Stepwise substitutions in a nanobody modelled against the RecX protein of a Chloroflexota bacterium

The target was the regulatory protein RecX from a Chloroflexota bacterium, possibly a single domain of it. RecX proteins are best known as modulators of the recombinase RecA. Every structure and outcome below was computed by a structure prediction model, not measured, and may not reflect real binding.

Target sequence: MEHGFLGDQTFAEHYVRRRSRSLGPLAISAELAARGVDRETAERALERLDPHKQLLAAHRLADRLAGNTRYASYRELLHSVGAKLLRRGFPMNVARAVCEGVWRGTGDTPDP

The binder was a nanobody of 112 residues. Both chains are numbered sequentially.

Starting nanobody sequence: EVQLVESGGGLVQAGGSLRLSCVASGINYNTESMAWYRQPPGNERDWVATIVPSLKIYADSVKGRFTVSRDNAKNTLYLQMNSLEPEDTATYYCWDIRKDIWGQGTLVTVSS

Predicted structure:
């Protein structure tokens, strides 16, 4: 439990809402810890993160990172863009799903 | 110029089912990353469901009752709505996450 620090919970929730526009939950968790927010308070705030908004943030970031680059294969895109999404704290399943979406959206020839 | 056209809305009694379609038009357009939103009368648009490659996610209020799917050969996104309730009454919109394109909406009215 978040024992008695109502201000900490409110701070964490606003922090998560603001940062989730550009970072995944793993990175936000680390940032909250660095700011002295206890683990349970951070976890409660992150549980309120809308999974749809997480996918939106990851997709927008992936599109920016890919830019107009034409990748020779899906593996090349995943190694480049996907690795950066992981560094920004997005879970593996989100990073892979988003990269597949970017790959298919830049061409109608998905890698087998 | 890409257009999204929703259809399949109408009047249905509570407990009933309805299937909405969202057809995407345009040369070399694909619908890999899409979402459904709804706007109840007099309210803001609320997120309903999101589909990206390998992931489907739903708002808590529709989980278990609604299913999102797509037919890539027809460039069509579907929303199967079961066990409809009067609170599901809204104009339903499809949205292309990457291109930020909205359809015109299709009205669903659920009577008690």
């Amino acid at each position: 439990m978040e024992h008695g620090f109502l201000g900490d919970q409110t701070f964490a929730e606003h922090y998560v809402r603001r940062r989730s526009r550009s970072l995944g939950p793993l990175a936000i968790s680390a940032e909250l810890a660095a700011r002295g927010v206890d683990r349970e308070t951070a976890e409660r705030a992150l549980e309120r993160l809308d999974p749809h908004k997480q996918l939106l943030a990851a997709h927008r970031l992936a599109d920016r990172l890919a830019g107009n680059t034409r990748y020779a294969s899906y593996r090349e895109l995943l190694h480049s863009v996907g690795a950066k999404l992981l560094r920004r704290g997005f879970p593996m399943n989100v990073a892979r799903a988003v990269c597949e979406g970017v790959w298919r959206g830049t061409g109608d020839t998905p890698d087998p | 110029e890409v257009q999204l056209v929703e259809s399949g809305g109408g009047l249905v009694q509570a407990g009933g089912s309805l299937r909405l379609s969202c057809v995407a038009s345009g040369i070399n357009y694909n619908t890999e990353s899409m979402a459904w939103y709804r706007q109840p009368p007099g309210n803001e648009r609320d997120w309903v469901a999101t589909i990206v490659p390998s992931l489907k996610i739903y708002a808590d209020s529709v989980k278990g009752r609604f299913t999102v799917s797509r037919d890539n050969a027809k460039n069509t996104l579907y929303l199967q709505m079961n066990s409809l309730e009067p609170e599901d009454t809204a104009t339903y919109y499809c949205w292309d996450i990457r291109k930020d394109i909205w359809g015109q909406g299709t009205l669903v009215t659920v009577s008690s």

The modelled site lay on two helical stretches of the target. One supplied P51, H52, L55, L56, H59 and D63; the other supplied A97, E100, G101 and R104. The site was therefore a greasy patch with a polar, charged rim. In the starting nanobody, framework residues Y37 and W47 and CDR2 residue T50 hydrogen-bonded to target H52. CDR2 residues V52, L55 and I57 covered nonpolar surface, and P53 lay against E100 and G101. In CDR3, W95 and I97 rested on target L56, while R98 reached H59 and D63. In CDR1, S33 met H59, and N30 and E32 met R104.

The first mutant carried I57->V in CDR2, where the isoleucine had lain against target P51, H52 and L55. The predicted effect was positive, and V57 entered the incumbent. The valine kept P51 and L55 but no longer touched H52. A slightly smaller nonpolar side chain probably fitted this spot well enough to make up for that contact.

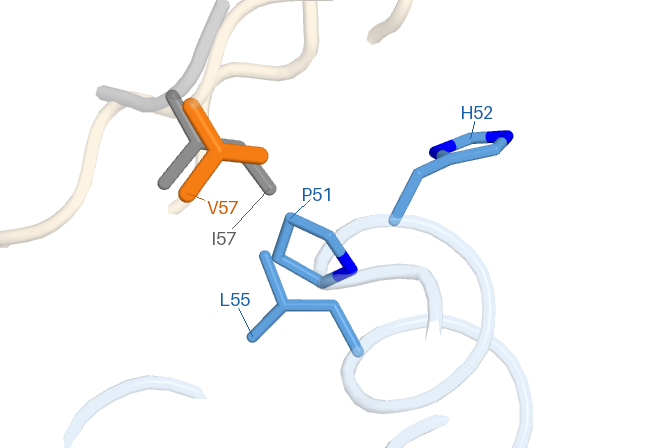
Close-up of I57->V near target P51, H52 and L55, with the old side chain in gray, the new one in orange and the target's residues in blue. In every panel, a dashed line is a polar contact in that particular model; the text follows the consensus of the predictions, so the two can differ.

The next substitution was V52->I, also in CDR2, at a valine that had contacted target L55. Predicted binding was much weaker, and V52 was retained. The isoleucine touched A97 and V98 instead of L55. Elsewhere, N30 lost its hydrogen bond to the backbone of R104, S33 lost its packing on H59, and framework residue R70 came near R104, placing two positive charges together. The added bulk may have shifted the binder on the site.

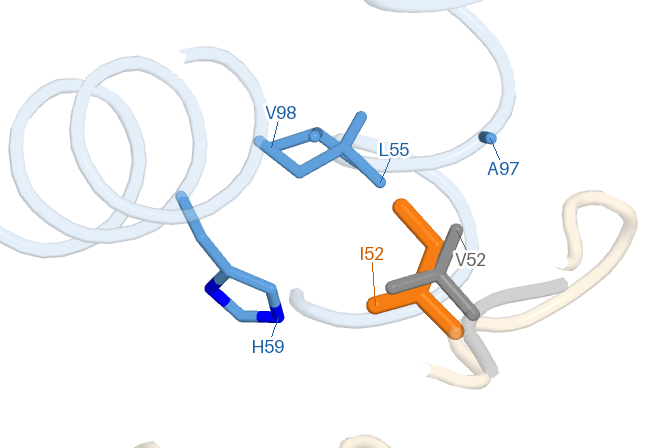
Close-up of V52->I near target L55, H59, A97 and V98.

In CDR3, I97->V shortened a side chain that had rested on target L56. The mutant was much less likely to bind, by the model, and was dropped. Its placement on the target was too uncertain for any new contacts to be read. The smaller valine perhaps filled the space beside L56 less completely.

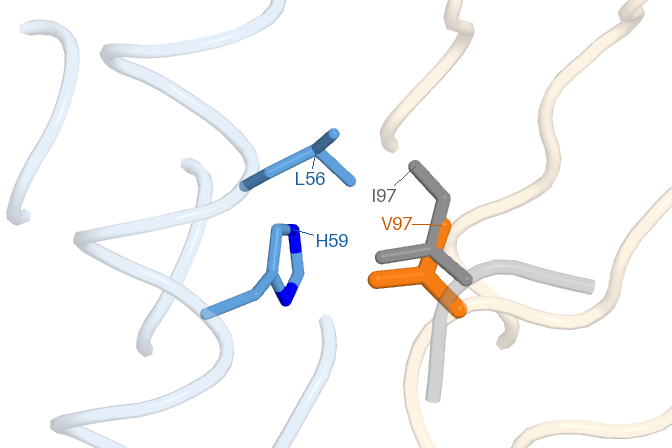
Close-up of I97->V near target L56 and H59.

A double mutant combined N28->G in CDR1 with R98->K in CDR3. N28 had only grazed target G107 and D108, whereas R98 had packed on H59 and formed a salt bridge with D63. The predicted effect was strongly negative, and the incumbent stood. The model did not settle on a reliable pose, so neither substitution could be blamed from this mutant alone.

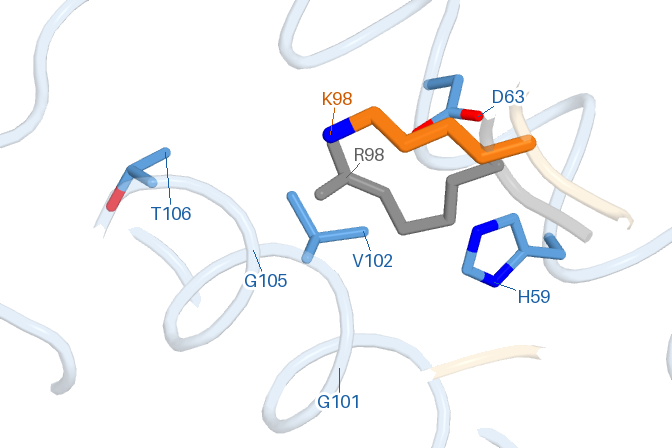
Close-up of R98->K near target H59, D63, G101, V102, G105 and T106.

A quadruple mutant brought together N28->Q, Y29->L and E32->H in CDR1 with I97->V in CDR3. N28 had made only fleeting contact and Y29 no steady one, E32 had formed a salt bridge with target R104, and I97 had rested on L56. Predicted binding was far weaker, and nothing was carried forward. Again no dependable pose emerged. I97->V had already been strongly unfavorable alone, which may account for much of the loss; the other three remained unresolved.

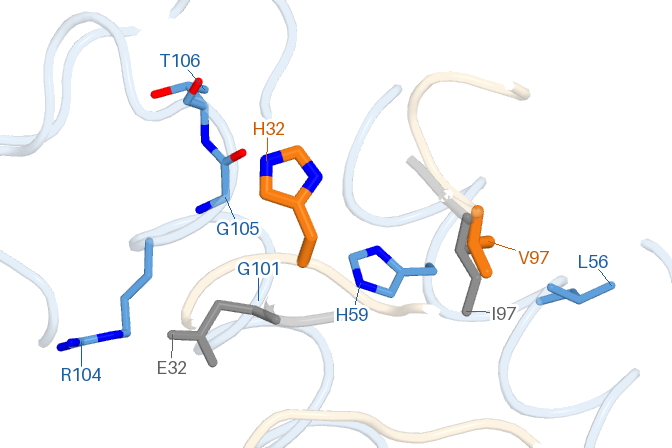
Close-up of I97->V and E32->H, with the variant laid onto the earlier design's pose, near target L56, H59, G101, R104, G105 and T106.

N28->G was then made alone, replacing the CDR1 asparagine that had brushed target G107 and D108. This mutant was more likely to bind, by the model, and G28 joined the incumbent. The glycine made no lasting contact with the target, so the contacts do not explain the gain. The result did show that G28 was not harmful in itself.

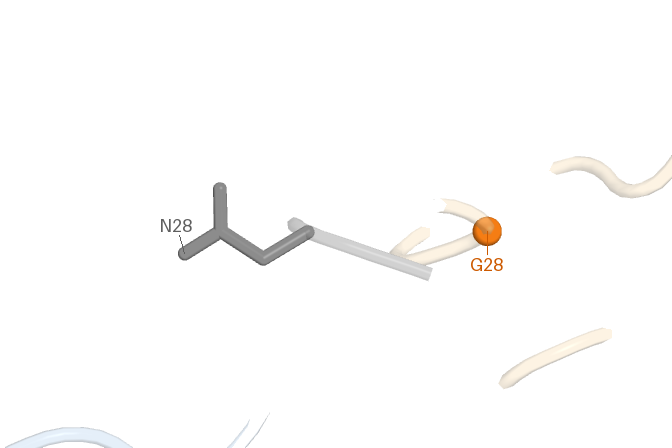
Close-up of N28->G, with the old binder laid onto the new pose and no target residue close enough to be drawn.

E32->W followed in CDR1. In the incumbent of that stage, E32 lay against target R104, though its salt bridge was no longer seen. The predicted effect was positive, and W32 was carried forward. The tryptophan also packed on R104. Its broad aromatic surface probably suited the long, positively charged arginine side chain.

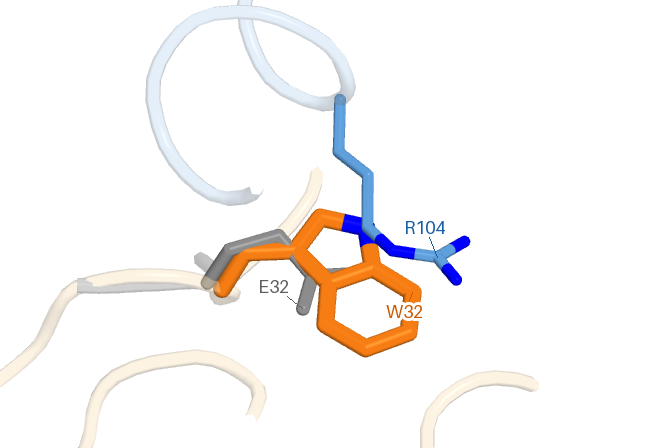
Close-up of E32->W near target R104.

Two residues away, N30->D altered an asparagine whose side chain had hydrogen-bonded to the backbone of target R104. Predicted binding was essentially unchanged, and N30 was kept. The aspartate only skimmed R104 and G105. Its negative charge near the arginine may have offset the lost hydrogen bond.

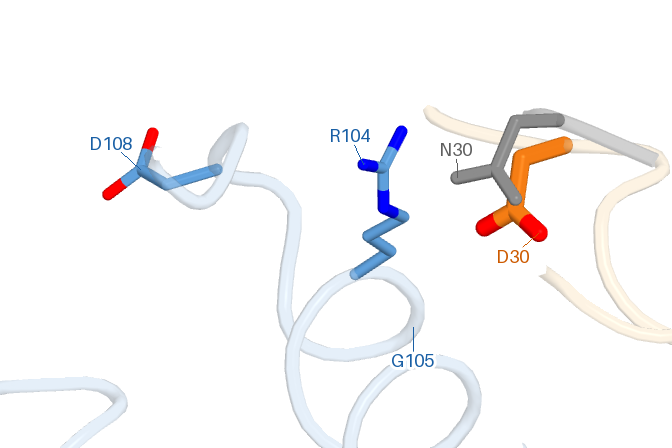
Close-up of N30->D near target R104, G105 and D108.

L55->K placed a charged residue in CDR2, where the binder's leucine had packed on the target's own L55, V94 and A97. The mutant was much less likely to bind, by the model, and was set aside. No trustworthy pose was obtained. Burying a positive charge among nonpolar side chains is costly, which is the likely reason.

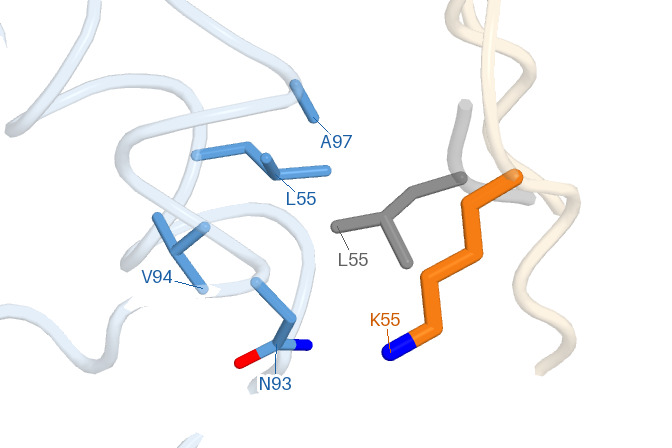
Close-up of the binder's L55->K near target L55, N93, V94 and A97.

K99->R exchanged one positively charged CDR3 residue for another; the lysine had lightly touched target D108. The predicted effect was neutral, and K99 remained. The arginine brushed G105 instead, and V52 gained contact with target L55. With the charge conserved and only slight contact before and after, little change was to be expected.

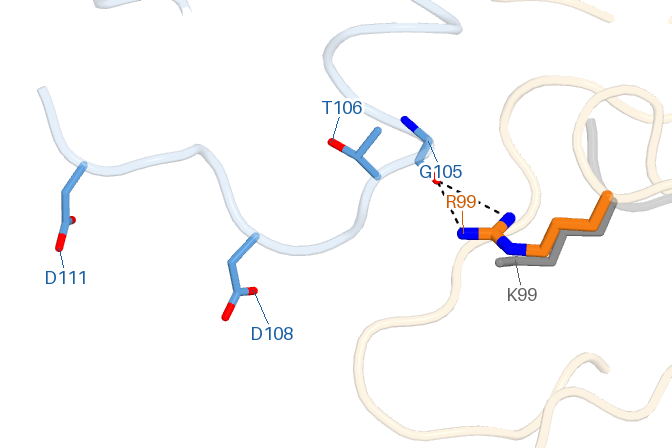
Close-up of K99->R near target G105, T106, D108 and D111.

Another double mutant paired P53->A in CDR2 with R98->K in CDR3. P53 had packed on target E100 and G101, while R98 had contacted H59 and G105 and held a salt bridge with D63. Predicted binding was stronger, and both substitutions were carried forward. A53 touched A97 and E100, K98 packed on D63, and V52 gained H59. The lysine kept a positive charge beside the acidic D63, but the gain could not be divided between the two changes. K98 was evidently tolerated in this background, unlike in the earlier pairing with G28.

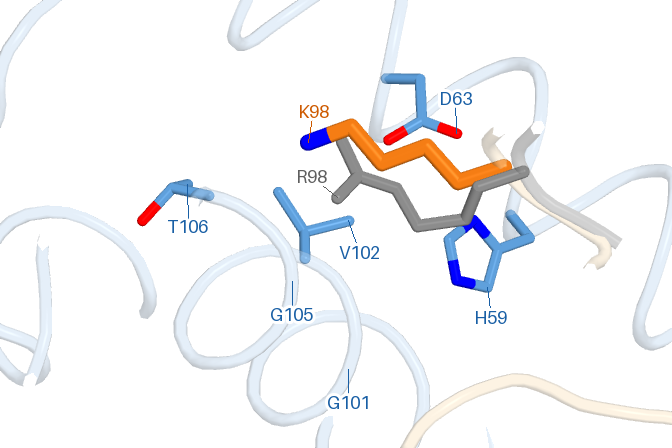
Close-up of R98->K near target H59, D63, G101, V102, G105 and T106.

T31->V and V52->I were next combined. T31, in CDR1, had no steady target contact; V52 now packed on H59, A97 and V98. The mutant was about as likely to bind as the incumbent, by the model, and was not adopted. V31 still made no lasting contact, while I52 kept all three neighbors and added target L55. The extra nonpolar contact brought no visible benefit.

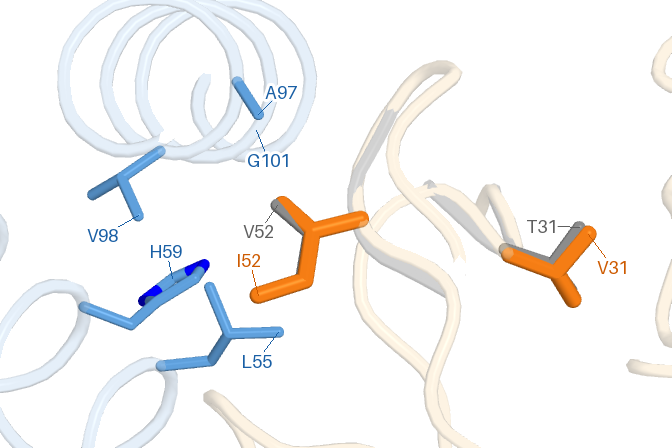
Close-up of V52->I and T31->V near target L55, H59, A97, V98 and G101.

V52->I was also made alone, at the same valine against H59, A97 and V98. Predicted binding was again level, and V52 stayed. The isoleucine made the same contacts as in the double mutant, L55 included. Unlike in the early background, S33 and N30 kept their contacts here, which may be why the larger side chain was now tolerated.

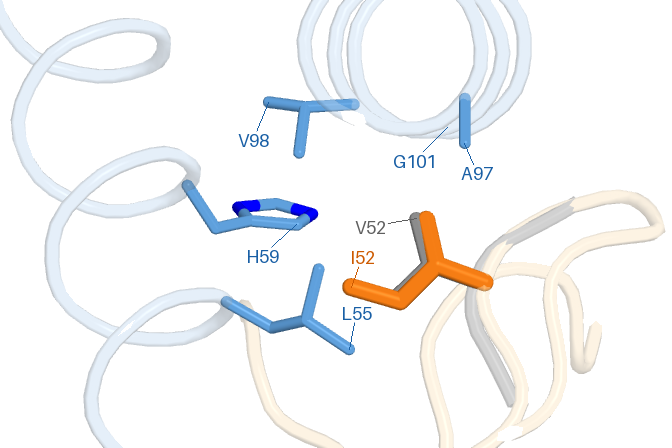
Close-up of V52->I as a single substitution near target L55, H59, A97, V98 and G101.

V57->W put a large aromatic residue in CDR2 where valine had packed on target P51 and L55. The predicted effect was strongly negative, and V57 was retained. The tryptophan touched the same two residues, and V52 gained contact with L55, so the contacts alone do not explain the loss. The side chain may simply have been too large for the space.

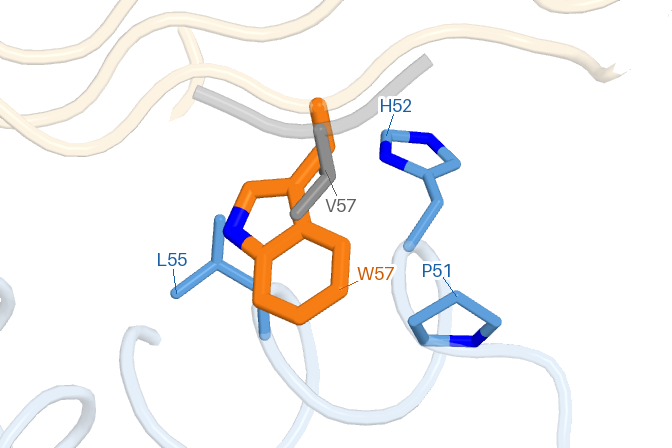
Close-up of V57->W near target P51, H52 and L55.

V57->G tested the opposite extreme, removing the side chain that met P51 and L55. This mutant too was much less likely to bind, by the model, and was rejected. The glycine made no steady contact with the target. Loss of the nonpolar side chain is the probable cause.

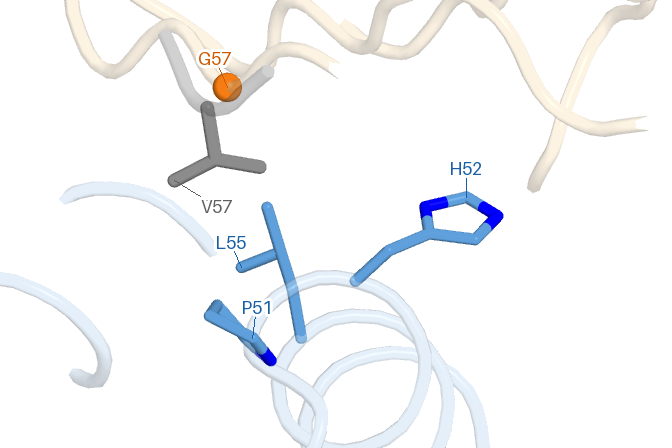
Close-up of V57->G near target P51, H52 and L55.

K98->F replaced the CDR3 lysine that had packed on target D63. Predicted binding was weaker, and K98 was kept. The phenylalanine touched both H59 and D63, so contact was not lacking. However, it could offer the acidic D63 neither a positive charge nor a hydrogen bond, a likely source of the penalty.

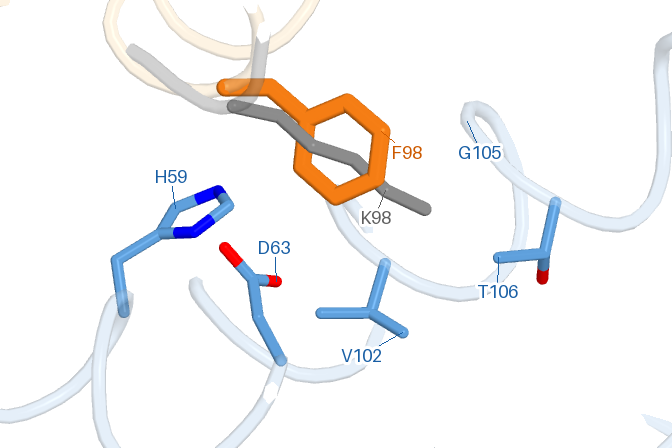
Close-up of K98->F near target H59, D63, V102, G105 and T106.

G28->R returned a long side chain to CDR1, where the glycine had just grazed target G107. The predicted effect was negligible, and G28 stayed. The arginine likewise only grazed G107, although K98 now formed a salt bridge with D63. Position 28 probably lay too far out for its side chain to matter much.

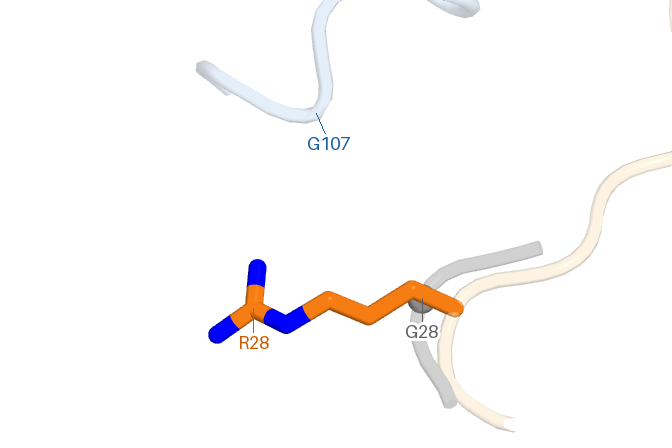
Close-up of G28->R near target G107.

A further quadruple mutant joined Y29->A and S33->N in CDR1, V52->I in CDR2 and K98->Q in CDR3. Y29 had no steady contact, S33 hydrogen-bonded to and packed on target H59, V52 touched H59, A97 and V98, and K98 packed on D63. The predicted effect was positive, and all four substitutions entered the incumbent. N33 kept H59 and added packing on G101 and a hydrogen bond to its backbone. Q98 hydrogen-bonded to D63 and packed on H59 and G105, I52 met L55 and H59, and A29 remained without steady contact. N30 moved its hydrogen bond from the backbone of R104 to that of G105. The new polar contacts may have helped, but the gain belongs to the set; V52->I alone had been neutral in this background.

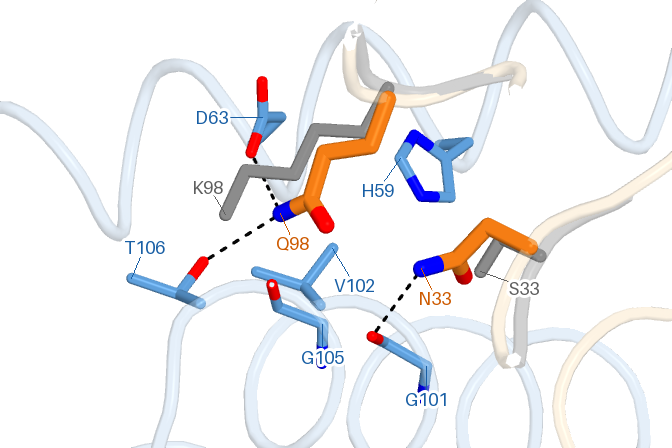
Close-up of K98->Q and S33->N near target H59, D63, G101, V102, G105 and T106.

This quadruple mutant was the best design overall, with predicted binding far stronger than that of the starting nanobody and a confidently modelled interface. It differed from the start by N28->G, Y29->A, E32->W, S33->N, V52->I, P53->A, I57->V and R98->Q.

Final nanobody sequence: EVQLVESGGGLVQAGGSLRLSCVASGIGANTWNMAWYRQPPGNERDWVATIIASLKVYADSVKGRFTVSRDNAKNTLYLQMNSLEPEDTATYYCWDIQKDIWGQGTLVTVSS

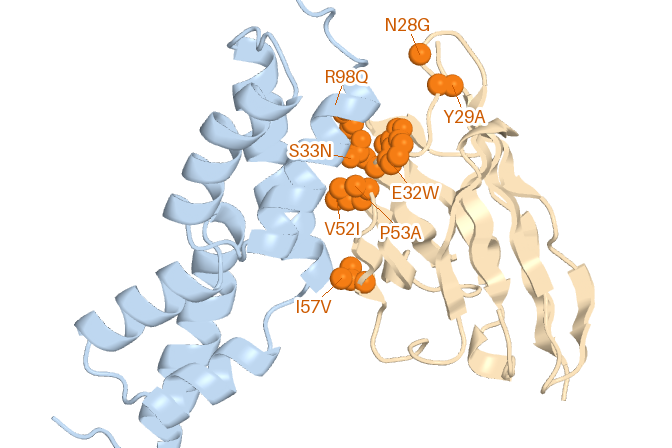
The whole final complex, with the target in pale blue, the binder in pale orange and the side chains that differ from the start as orange spheres.

Taken together, the predictions favor a binder with a well-fitted nonpolar core. Binder position 55 called for a nonpolar side chain such as leucine against target L55, V94 and A97, and lysine there was strongly disfavored. Position 57 favored a mid-sized aliphatic residue, valine over isoleucine, while glycine and tryptophan both failed badly. Position 97 favored isoleucine against L56; even valine was costly. Position 52 accepted valine or isoleucine, but isoleucine only in the later background.

Around that core, the predictions favor polar or aromatic partners matched to the rim. Position 98, facing D63, suited a side chain able to form a hydrogen bond or salt bridge, and phenylalanine was worse. Lysine and glutamine there advanced only alongside other changes, so their own contributions are uncertain. Tryptophan at position 32 suited R104. Asparagine at 33 and alanine at 53 also came with other changes and remain plausible rather than proven. Y37, W47 and T50 kept their hydrogen bonds to H52 in the final model, and W95 its packing on L56; none was varied, so their importance rests on contacts alone.

Positions 28, 30 and 99 were more forgiving, and changes there mostly mattered little, although N28->G was favorable. What the predictions advise against is charge in the nonpolar core, side chains too large or too small at position 57, trimming at 97, and assuming that a substitution will behave the same way in every background.